# Substitutions in a minibinder against a plasmid transfer protein

The target is a plasmid transfer protein from Enterobacteriaceae.

Target sequence: MNPIITNHQETVIANSVRYIELLKLEASKVLDGYWAAWKARNQLISQNTYANGGRFIPGRYAPVLQKVGSSQKLTIVWKDFSPRFKNKVEHYGVVVKPKLGGYSVSCFKKALDWELEMIQETENKIKPIRELLTECHQRKLADIKRLEKLKRLL

Starting binder: SLSVKEQLEGKSSGEQYRLIGKIVDEILNDLIDEIDIEKYTLEELKNKLLKLGEKEVKKIFKEFSEEEQNFIFNFYAHQVEEFIDELEAQ

Predicted complex (target, then binder):
Amino acid sequence: MNPIITNHQETVIANSVRYIELLKLEASKVLDGYWAAWKARNQLISQNTYANGGRFIPGRYAPVLQKVGSSQKLTIVWKDFSPRFKNKVEHYGVVVKPKLGGYSVSCFKKALDWELEMIQETENKIKPIRELLTECHQRKLADIKRLEKLKRLL
Amino acid sequence: SLSVKEQLEGKSSGEQYRLIGKIVDEILNDLIDEIDIEKYTLEELKNKLLKLGEKEVKKIFKEFSEEEQNFIFNFYAHQVEEFIDELEAQ
């Protein structure tokens, strides 16, 4: 067996795994920024609303990292966390389905004005990361198949 | 079992917020199950759920700052309002 050939392929796969972890970390920074600002805005609105005797209406949309499918592809989806927790004990939020071409304003019809601005700014940062996660995941799967084929030749 | 503070340890801001929201919903669901809601007007029910829920939030989140407890209660109060709206729409 020539270990140089299989070692190269194993290195290529390992680099893809490391890059997916880097992309996950970059996504997490963007998501944490959104969640912190979203929480702070809800806190401010709730304080002002109840101080003035009104009714607090919180923002409802936030993004999450999620693994999908049998291949466990890491991706980023938007969820609707509205107070629709109509079934007790099941409070996972509802995945917002992207439309043709991805997430746009029309996907977030019930977003508050301040929330929609944050969604658009955040999605502009998330979209390239989501695309790279997908591309890297597919490359990793192909390289794993290639390594398996190489191992059978020996 | 673990306290709320212990359950939050090491989690991201988003994960923490979602756990708190789940606990808030569980408080409301438990109170709805305990109360004979059919015996009250919607306004009486709302006020009762708010009063009992405030007590539960302070108890469960006692290790949190007063400011954080107030925010959690305000989020709970929003959930009560949504529940009352759902009953009213029937």

Every structure and binding outcome here comes from prediction, and nothing has been measured.

## 1. Mutant F71T

Grafting F71T onto the starting binder, our first template, loosens its predicted grip. Binder Phe71, on helix 4, rests against target Asn42, Gln43, Ser46 and Phe56. Threonine is probably too small to cover that patch, and the mutant cannot be placed reliably on the target.

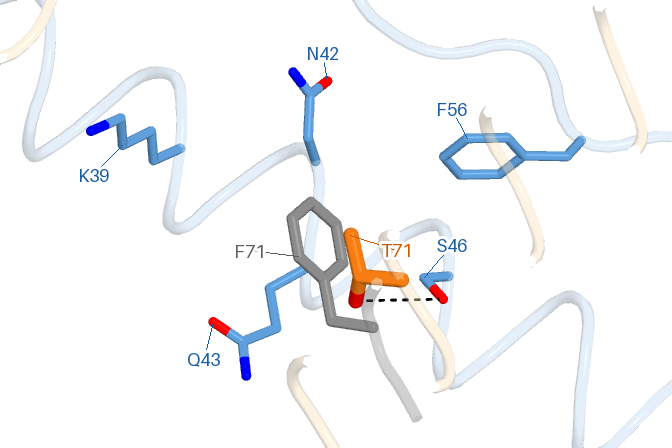
F71T, old side chain gray and new one orange, with target residues including Asn42 and Phe56 in blue. Dashes in these pictures mark polar contacts in a single prediction; a bond that most other predictions lack is treated as absent in the text.

## 2. Mutant E6D

Try E6D, and modelled binding holds about steady. Neither glutamate nor the shorter aspartate makes lasting contact with the target from this spot on binder helix 1. The template keeps Glu6.

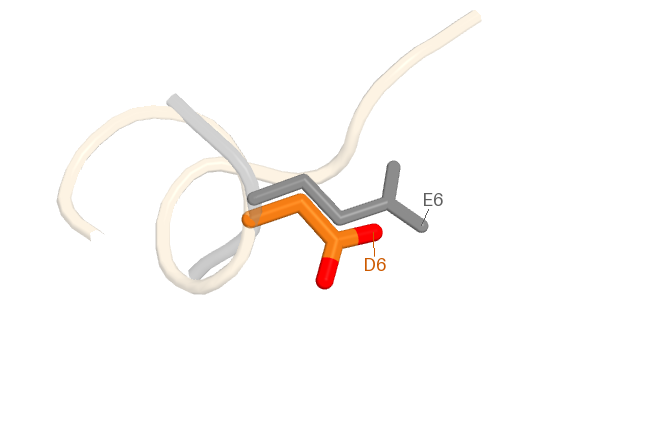
E6D, with no target residue near enough to draw.

## 3. Mutant F71A

The F71A mutant, modelled with the target, looks like a far weaker binder. A methyl replaces the ring that lay against target Asn42, Gln43, Ser46 and Phe56, and no convincing complex emerges. Alanine fares even worse than threonine, suggesting that this site needs bulk.

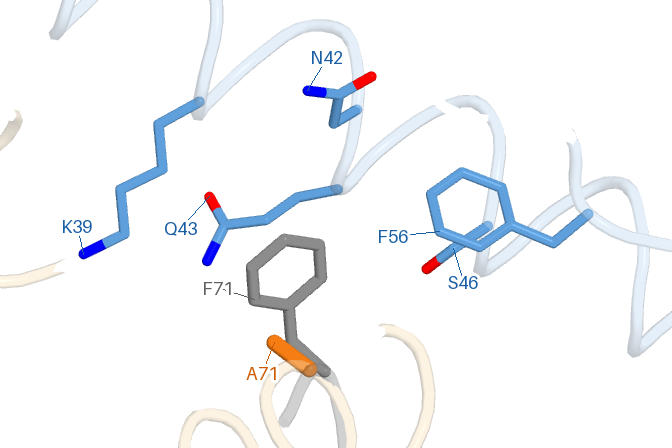
F71A laid onto the template's pose, beside target Asn42, Gln43, Ser46 and Phe56.

## 4. Mutant E81L

When you put E81L into the binder, predicted affinity falls sharply. Glu81, on binder helix 4, lies against target Arg55, whereas the leucine mutant has no dependable binding position. A polar side chain probably suits that charged neighbour better than a greasy one, though this contact hardly explains so large a loss.

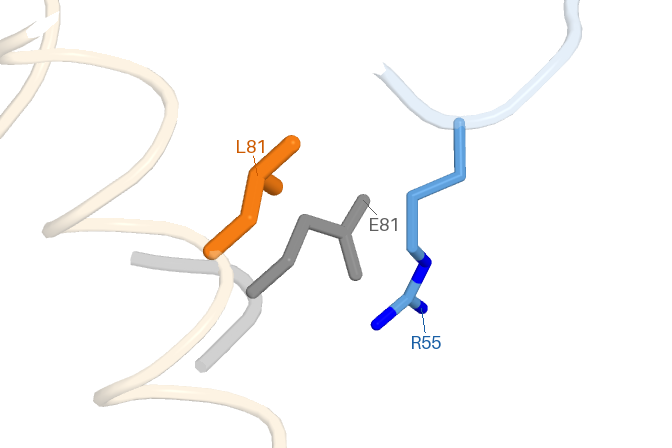
E81L beside target Arg55.

## 5. Mutant Q79A

Grafting Q79A onto the template greatly improves its predicted grip. Both side chains touch target Pro83 from binder helix 4, but alanine is smaller and favors helices, which may let the target loop settle closer. Binder Lys22 now meets target Tyr92, binder Leu28 meets target Phe85, and binder Asn29 hydrogen-bonds to the backbone of target Arg84. Binder His78 loses touch with target Ile57. Q79A joins the template.

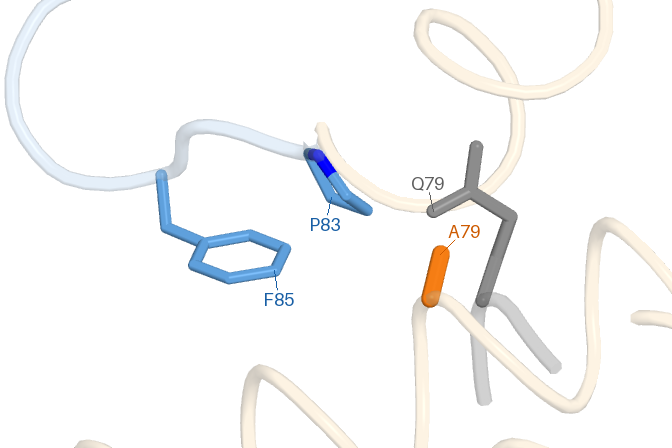
Q79A with target Pro83 and Phe85.

## 6. Mutant L28K

With L28K, computed binding drops steeply. Leu28, on binder helix 2, makes a hydrophobic contact with target Phe85, and with lysine the binder's placement becomes uncertain. A charged side chain is likely a poor replacement against that ring, so Leu28 stays.

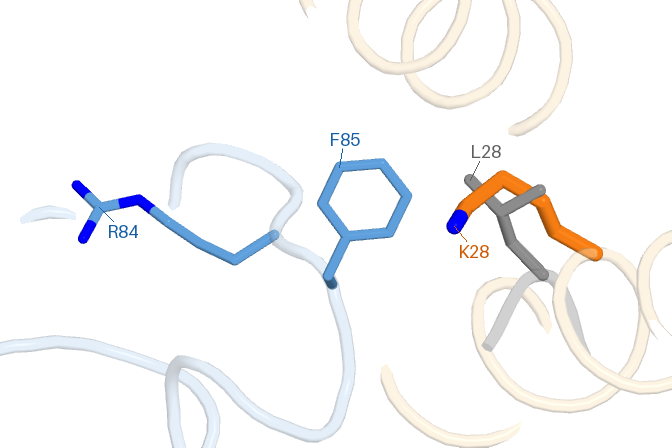
L28K near target Arg84 and Phe85.

## 7. Mutant N74M

Modelled in the complex, N74M appears to bind far more weakly. Asn74, on binder helix 4, hydrogen-bonds to target Ser46 and touches target Phe56. Methionine reaches both but loses the hydrogen bond. The binder also shifts, and its Tyr17 parts from target Lys39 and Asn42, so that bond may help hold the interface in register.

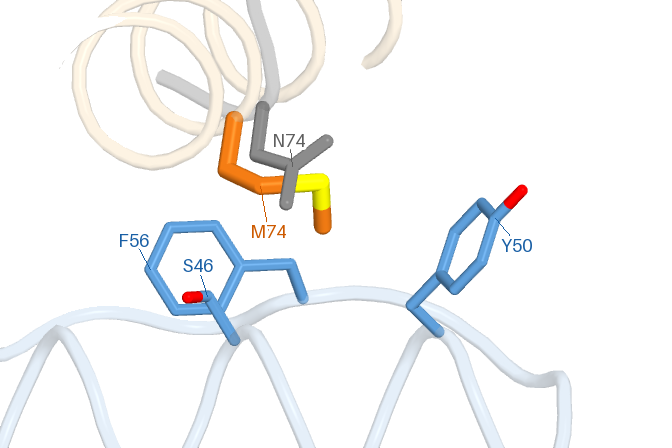
N74M among target Ser46, Tyr50 and Phe56.

## 8. Mutant D25V

Put D25V into the binder and predicted affinity rises substantially. Asp25, on binder helix 2, only grazes target Arg84 and Tyr92, while valine nestles against target Pro83, His91 and Tyr92. Those rings plausibly prefer a compact hydrophobic group to a carboxylate, which is costly to strip of water. Binder Asn29 and Ile32 also gain contacts with target His91 and Lys86, respectively. The template now carries D25V/Q79A.

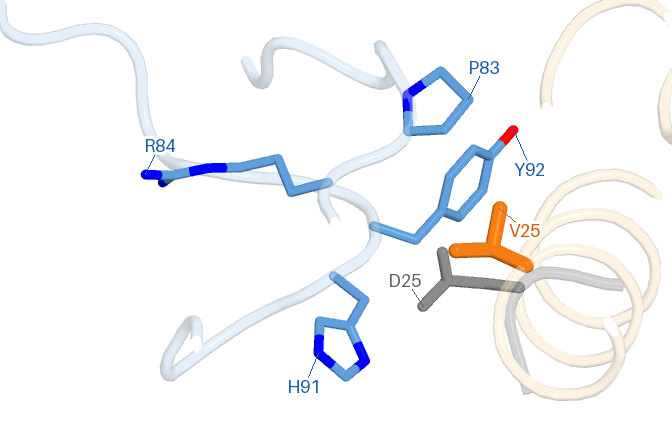
D25V with target Pro83, Arg84, His91 and Tyr92.

## 9. Mutant R18I

Adding R18I leaves the template's predicted grip about the same. Arg18, on binder helix 2, touches target Trp35, Val64 and Phe81 but sits near the positive charge of target Lys79. Isoleucine keeps the aromatic contacts and loses Val64, perhaps offsetting any relief from repulsion. Arg18 stays.

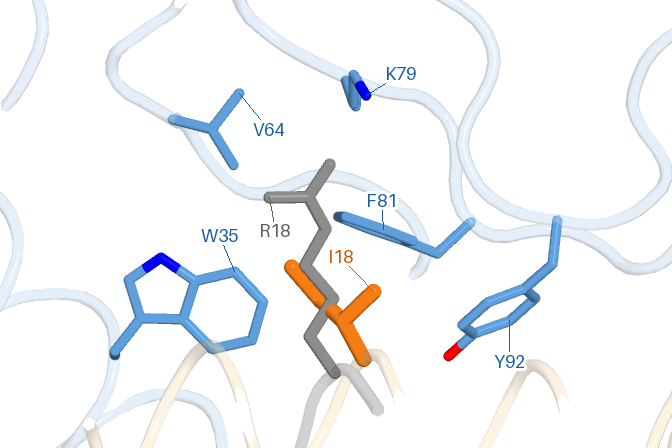
R18I among target Trp35, Val64, Lys79 and Phe81.

## 10. Mutant F83V

Try F83V, and binding falls a long way in the model. Phe83, on binder helix 4, leans on target Phe85 and Lys86, while valine reaches only Phe85. Binder Val25 and Leu28 lose contacts with the same target loop, suggesting that the large ring supports the packing around it.

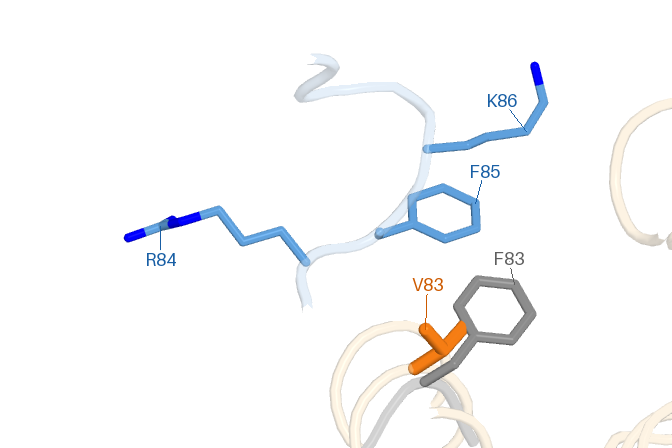
F83V beside target Arg84, Phe85 and Lys86.

## 11. Mutant V25Q

The V25Q mutant is modelled as a weaker binder. Glutamine keeps the contact with target Pro83, reaches target Val89 and hydrogen-bonds to the backbone of target Arg84, but gives up valine's contacts with target His91 and Tyr92. The new bond apparently does not repay the lost packing.

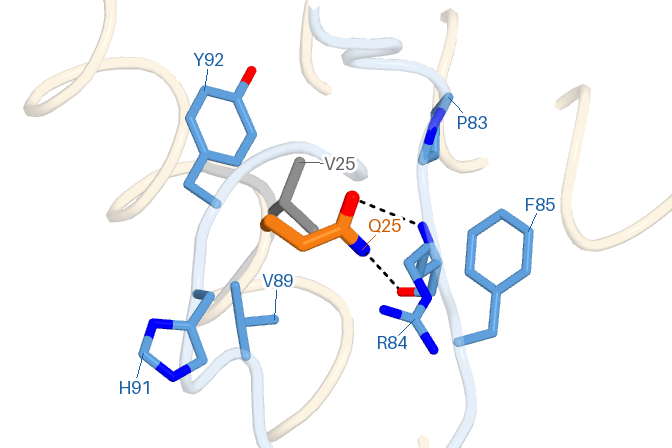
V25Q with target Pro83, Arg84, Val89, His91 and Tyr92.

## 12. Mutant D85P

When you introduce D85P, predicted affinity falls. Binder Asp85 forms a salt bridge with target Arg55, whereas proline makes no persistent contact. Proline also lacks the backbone NH that a helix uses for hydrogen bonding, so disturbing binder helix 4 may matter more than losing the charge.

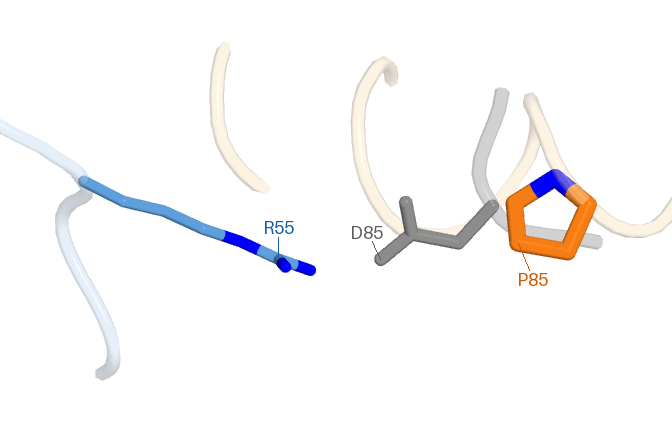
D85P near target Arg55.

## 13. Mutant V25N

Grafting V25N onto the template weakens its predicted hold. Asparagine hydrogen-bonds to the backbone of target Arg84 and still touches target Tyr92, but valine's contacts with target Pro83 and His91 disappear. As with aspartate and glutamine, a polar group seems less suited to this ring-lined site.

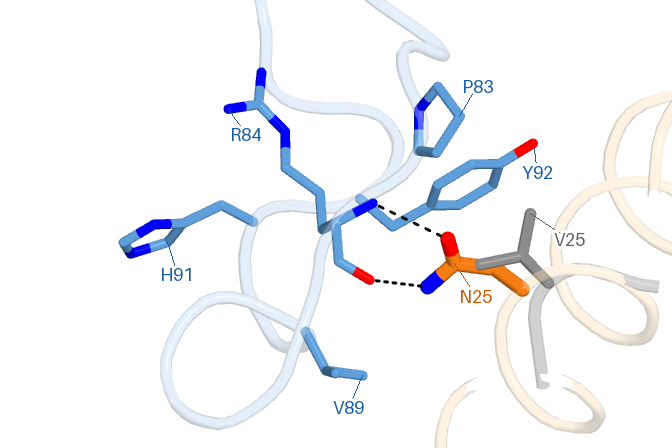
V25N among target Pro83, Arg84, His91 and Tyr92.

## 14. Mutant S13V

With S13V, computed binding rises. Ser13, on binder helix 2, hydrogen-bonds to target Lys39, and valine trades that for contact with target Trp35. Covering part of the indole is plausibly worth more than a bond that water can also supply. Binder Lys22 regains contact with target Tyr92 too, and the template becomes S13V/D25V/Q79A.

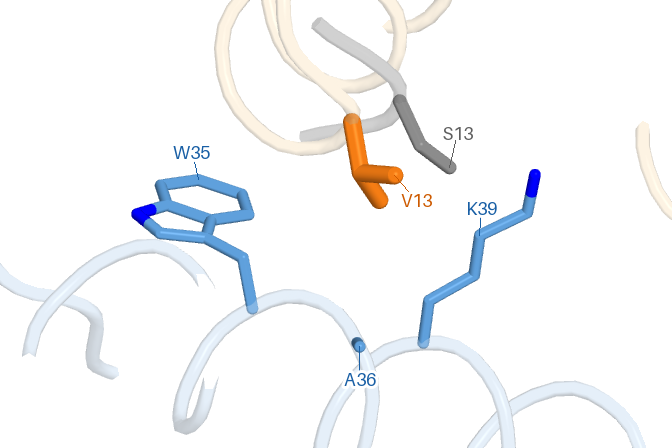
S13V with target Trp35, Ala36 and Lys39.

## 15. Mutant R18I

Modelled on the updated template, R18I again seems no different as a binder. Isoleucine keeps target Trp35 and Phe81, drops target Val64 and removes the like charge near target Lys79. Binder Lys22 also loses its salt bridge with target Glu90. Gains and losses may cancel, and Arg18 is retained.

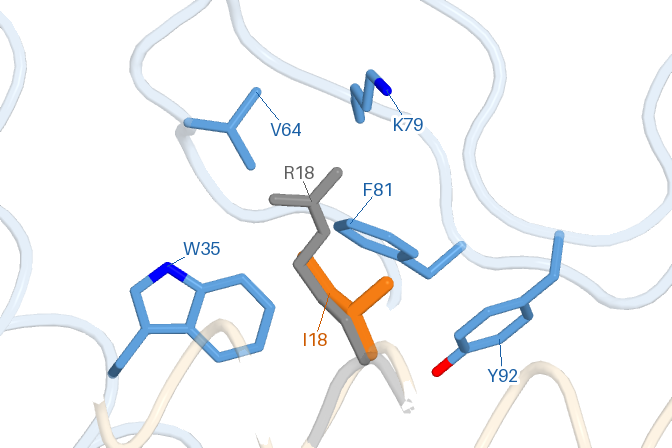
R18I with target Trp35, Val64, Lys79, Phe81 and Tyr92.

## 16. Mutant D85Y

Put D85Y into the binder and predicted affinity roughly holds. Tyrosine gives up the salt bridge to target Arg55 without finding a steady partner. That bridge therefore looks dispensable, which supports a backbone explanation for proline's penalty. The template keeps Asp85.

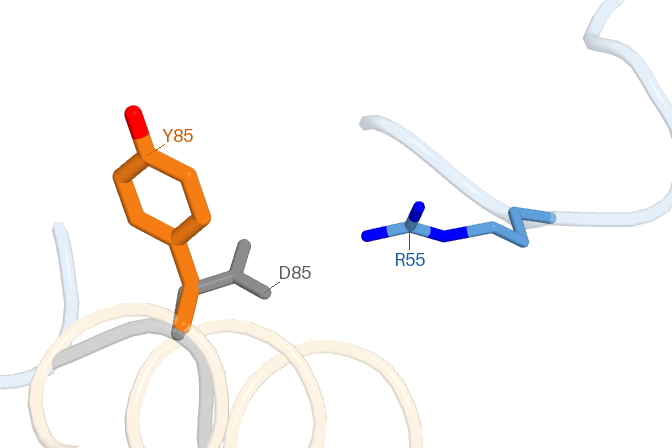
D85Y beside target Arg55.

## 17. Mutant E81Q

Adding E81Q leaves the predicted grip essentially unchanged. Glutamine lies against target Arg55 just as glutamate does. Given the leucine result, polarity seems to matter more here than negative charge. Binder Glu81 stays.

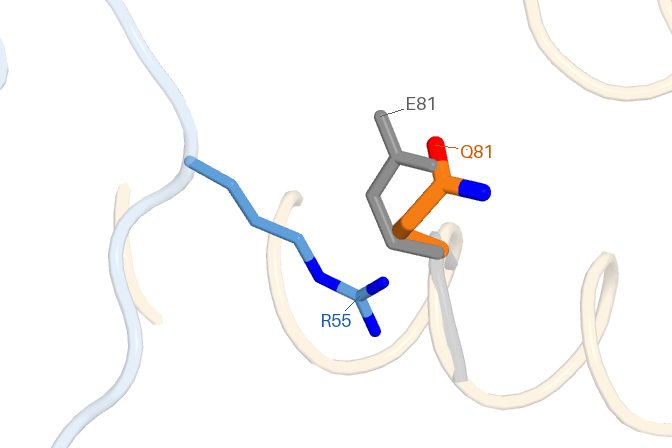
E81Q next to target Arg55.

## 18. Mutant G21W

Try G21W, and modelled binding drops heavily. Gly21, on binder helix 2, just brushes target Tyr92. Tryptophan hydrogen-bonds to the backbone of target Phe81 and presses on target Pro83, but binder Val25 loses that proline. Binder Tyr17 and Lys22 also lose their bonds to target Asn42 and Glu90, respectively. The bulky indole probably crowds a close-fitting interface.

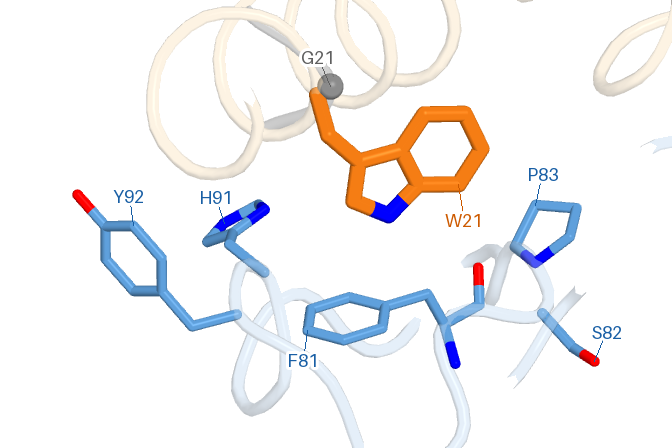
G21W among target Phe81, Pro83 and Tyr92.

## What this target wants

The best design overall is S13V/D25V/Q79A, predicted to bind far better than the starting binder.

Final binder: SLSVKEQLEGKSVGEQYRLIGKIVVEILNDLIDEIDIEKYTLEELKNKLLKLGEKEVKKIFKEFSEEEQNFIFNFYAHAVEEFIDELEAQ

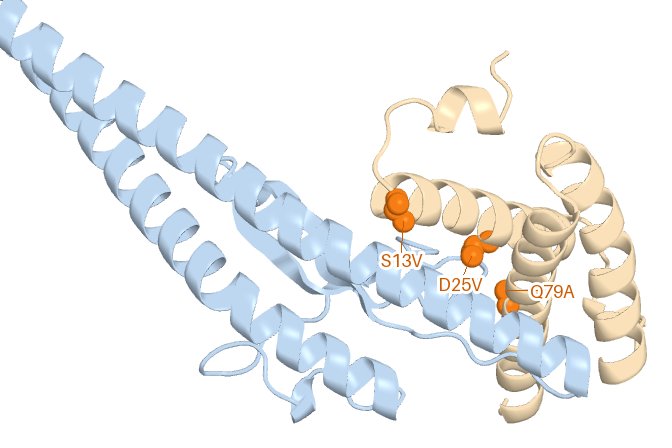
The final complex, target pale blue and binder pale orange, with side chains that differ from the start as orange spheres.

On binder helix 2, the predictions favor hydrophobic side chains facing the target's rings: Val13 against Trp35, Val25 against Pro83, His91 and Tyr92, and Leu28 against Phe85. Binder Tyr17 and Asn29 add hydrogen bonds, though no mutant tests them directly.

On binder helix 4, they favor large aromatics at 71 and 83, a small side chain at 79, a hydrogen-bonding asparagine at 74 and a polar residue at 81. There is some freedom elsewhere, since the binder tolerates aspartate at 6, isoleucine at 18 and tyrosine at 85.

The predictions argue against shrinking binder Phe71 or Phe83, and against tryptophan at 21, polar residues at 25, lysine at 28, methionine at 74, leucine at 81 or proline at 85. At binder positions 21 and 25, they favor keeping the existing packing over gaining a hydrogen bond to the target's backbone.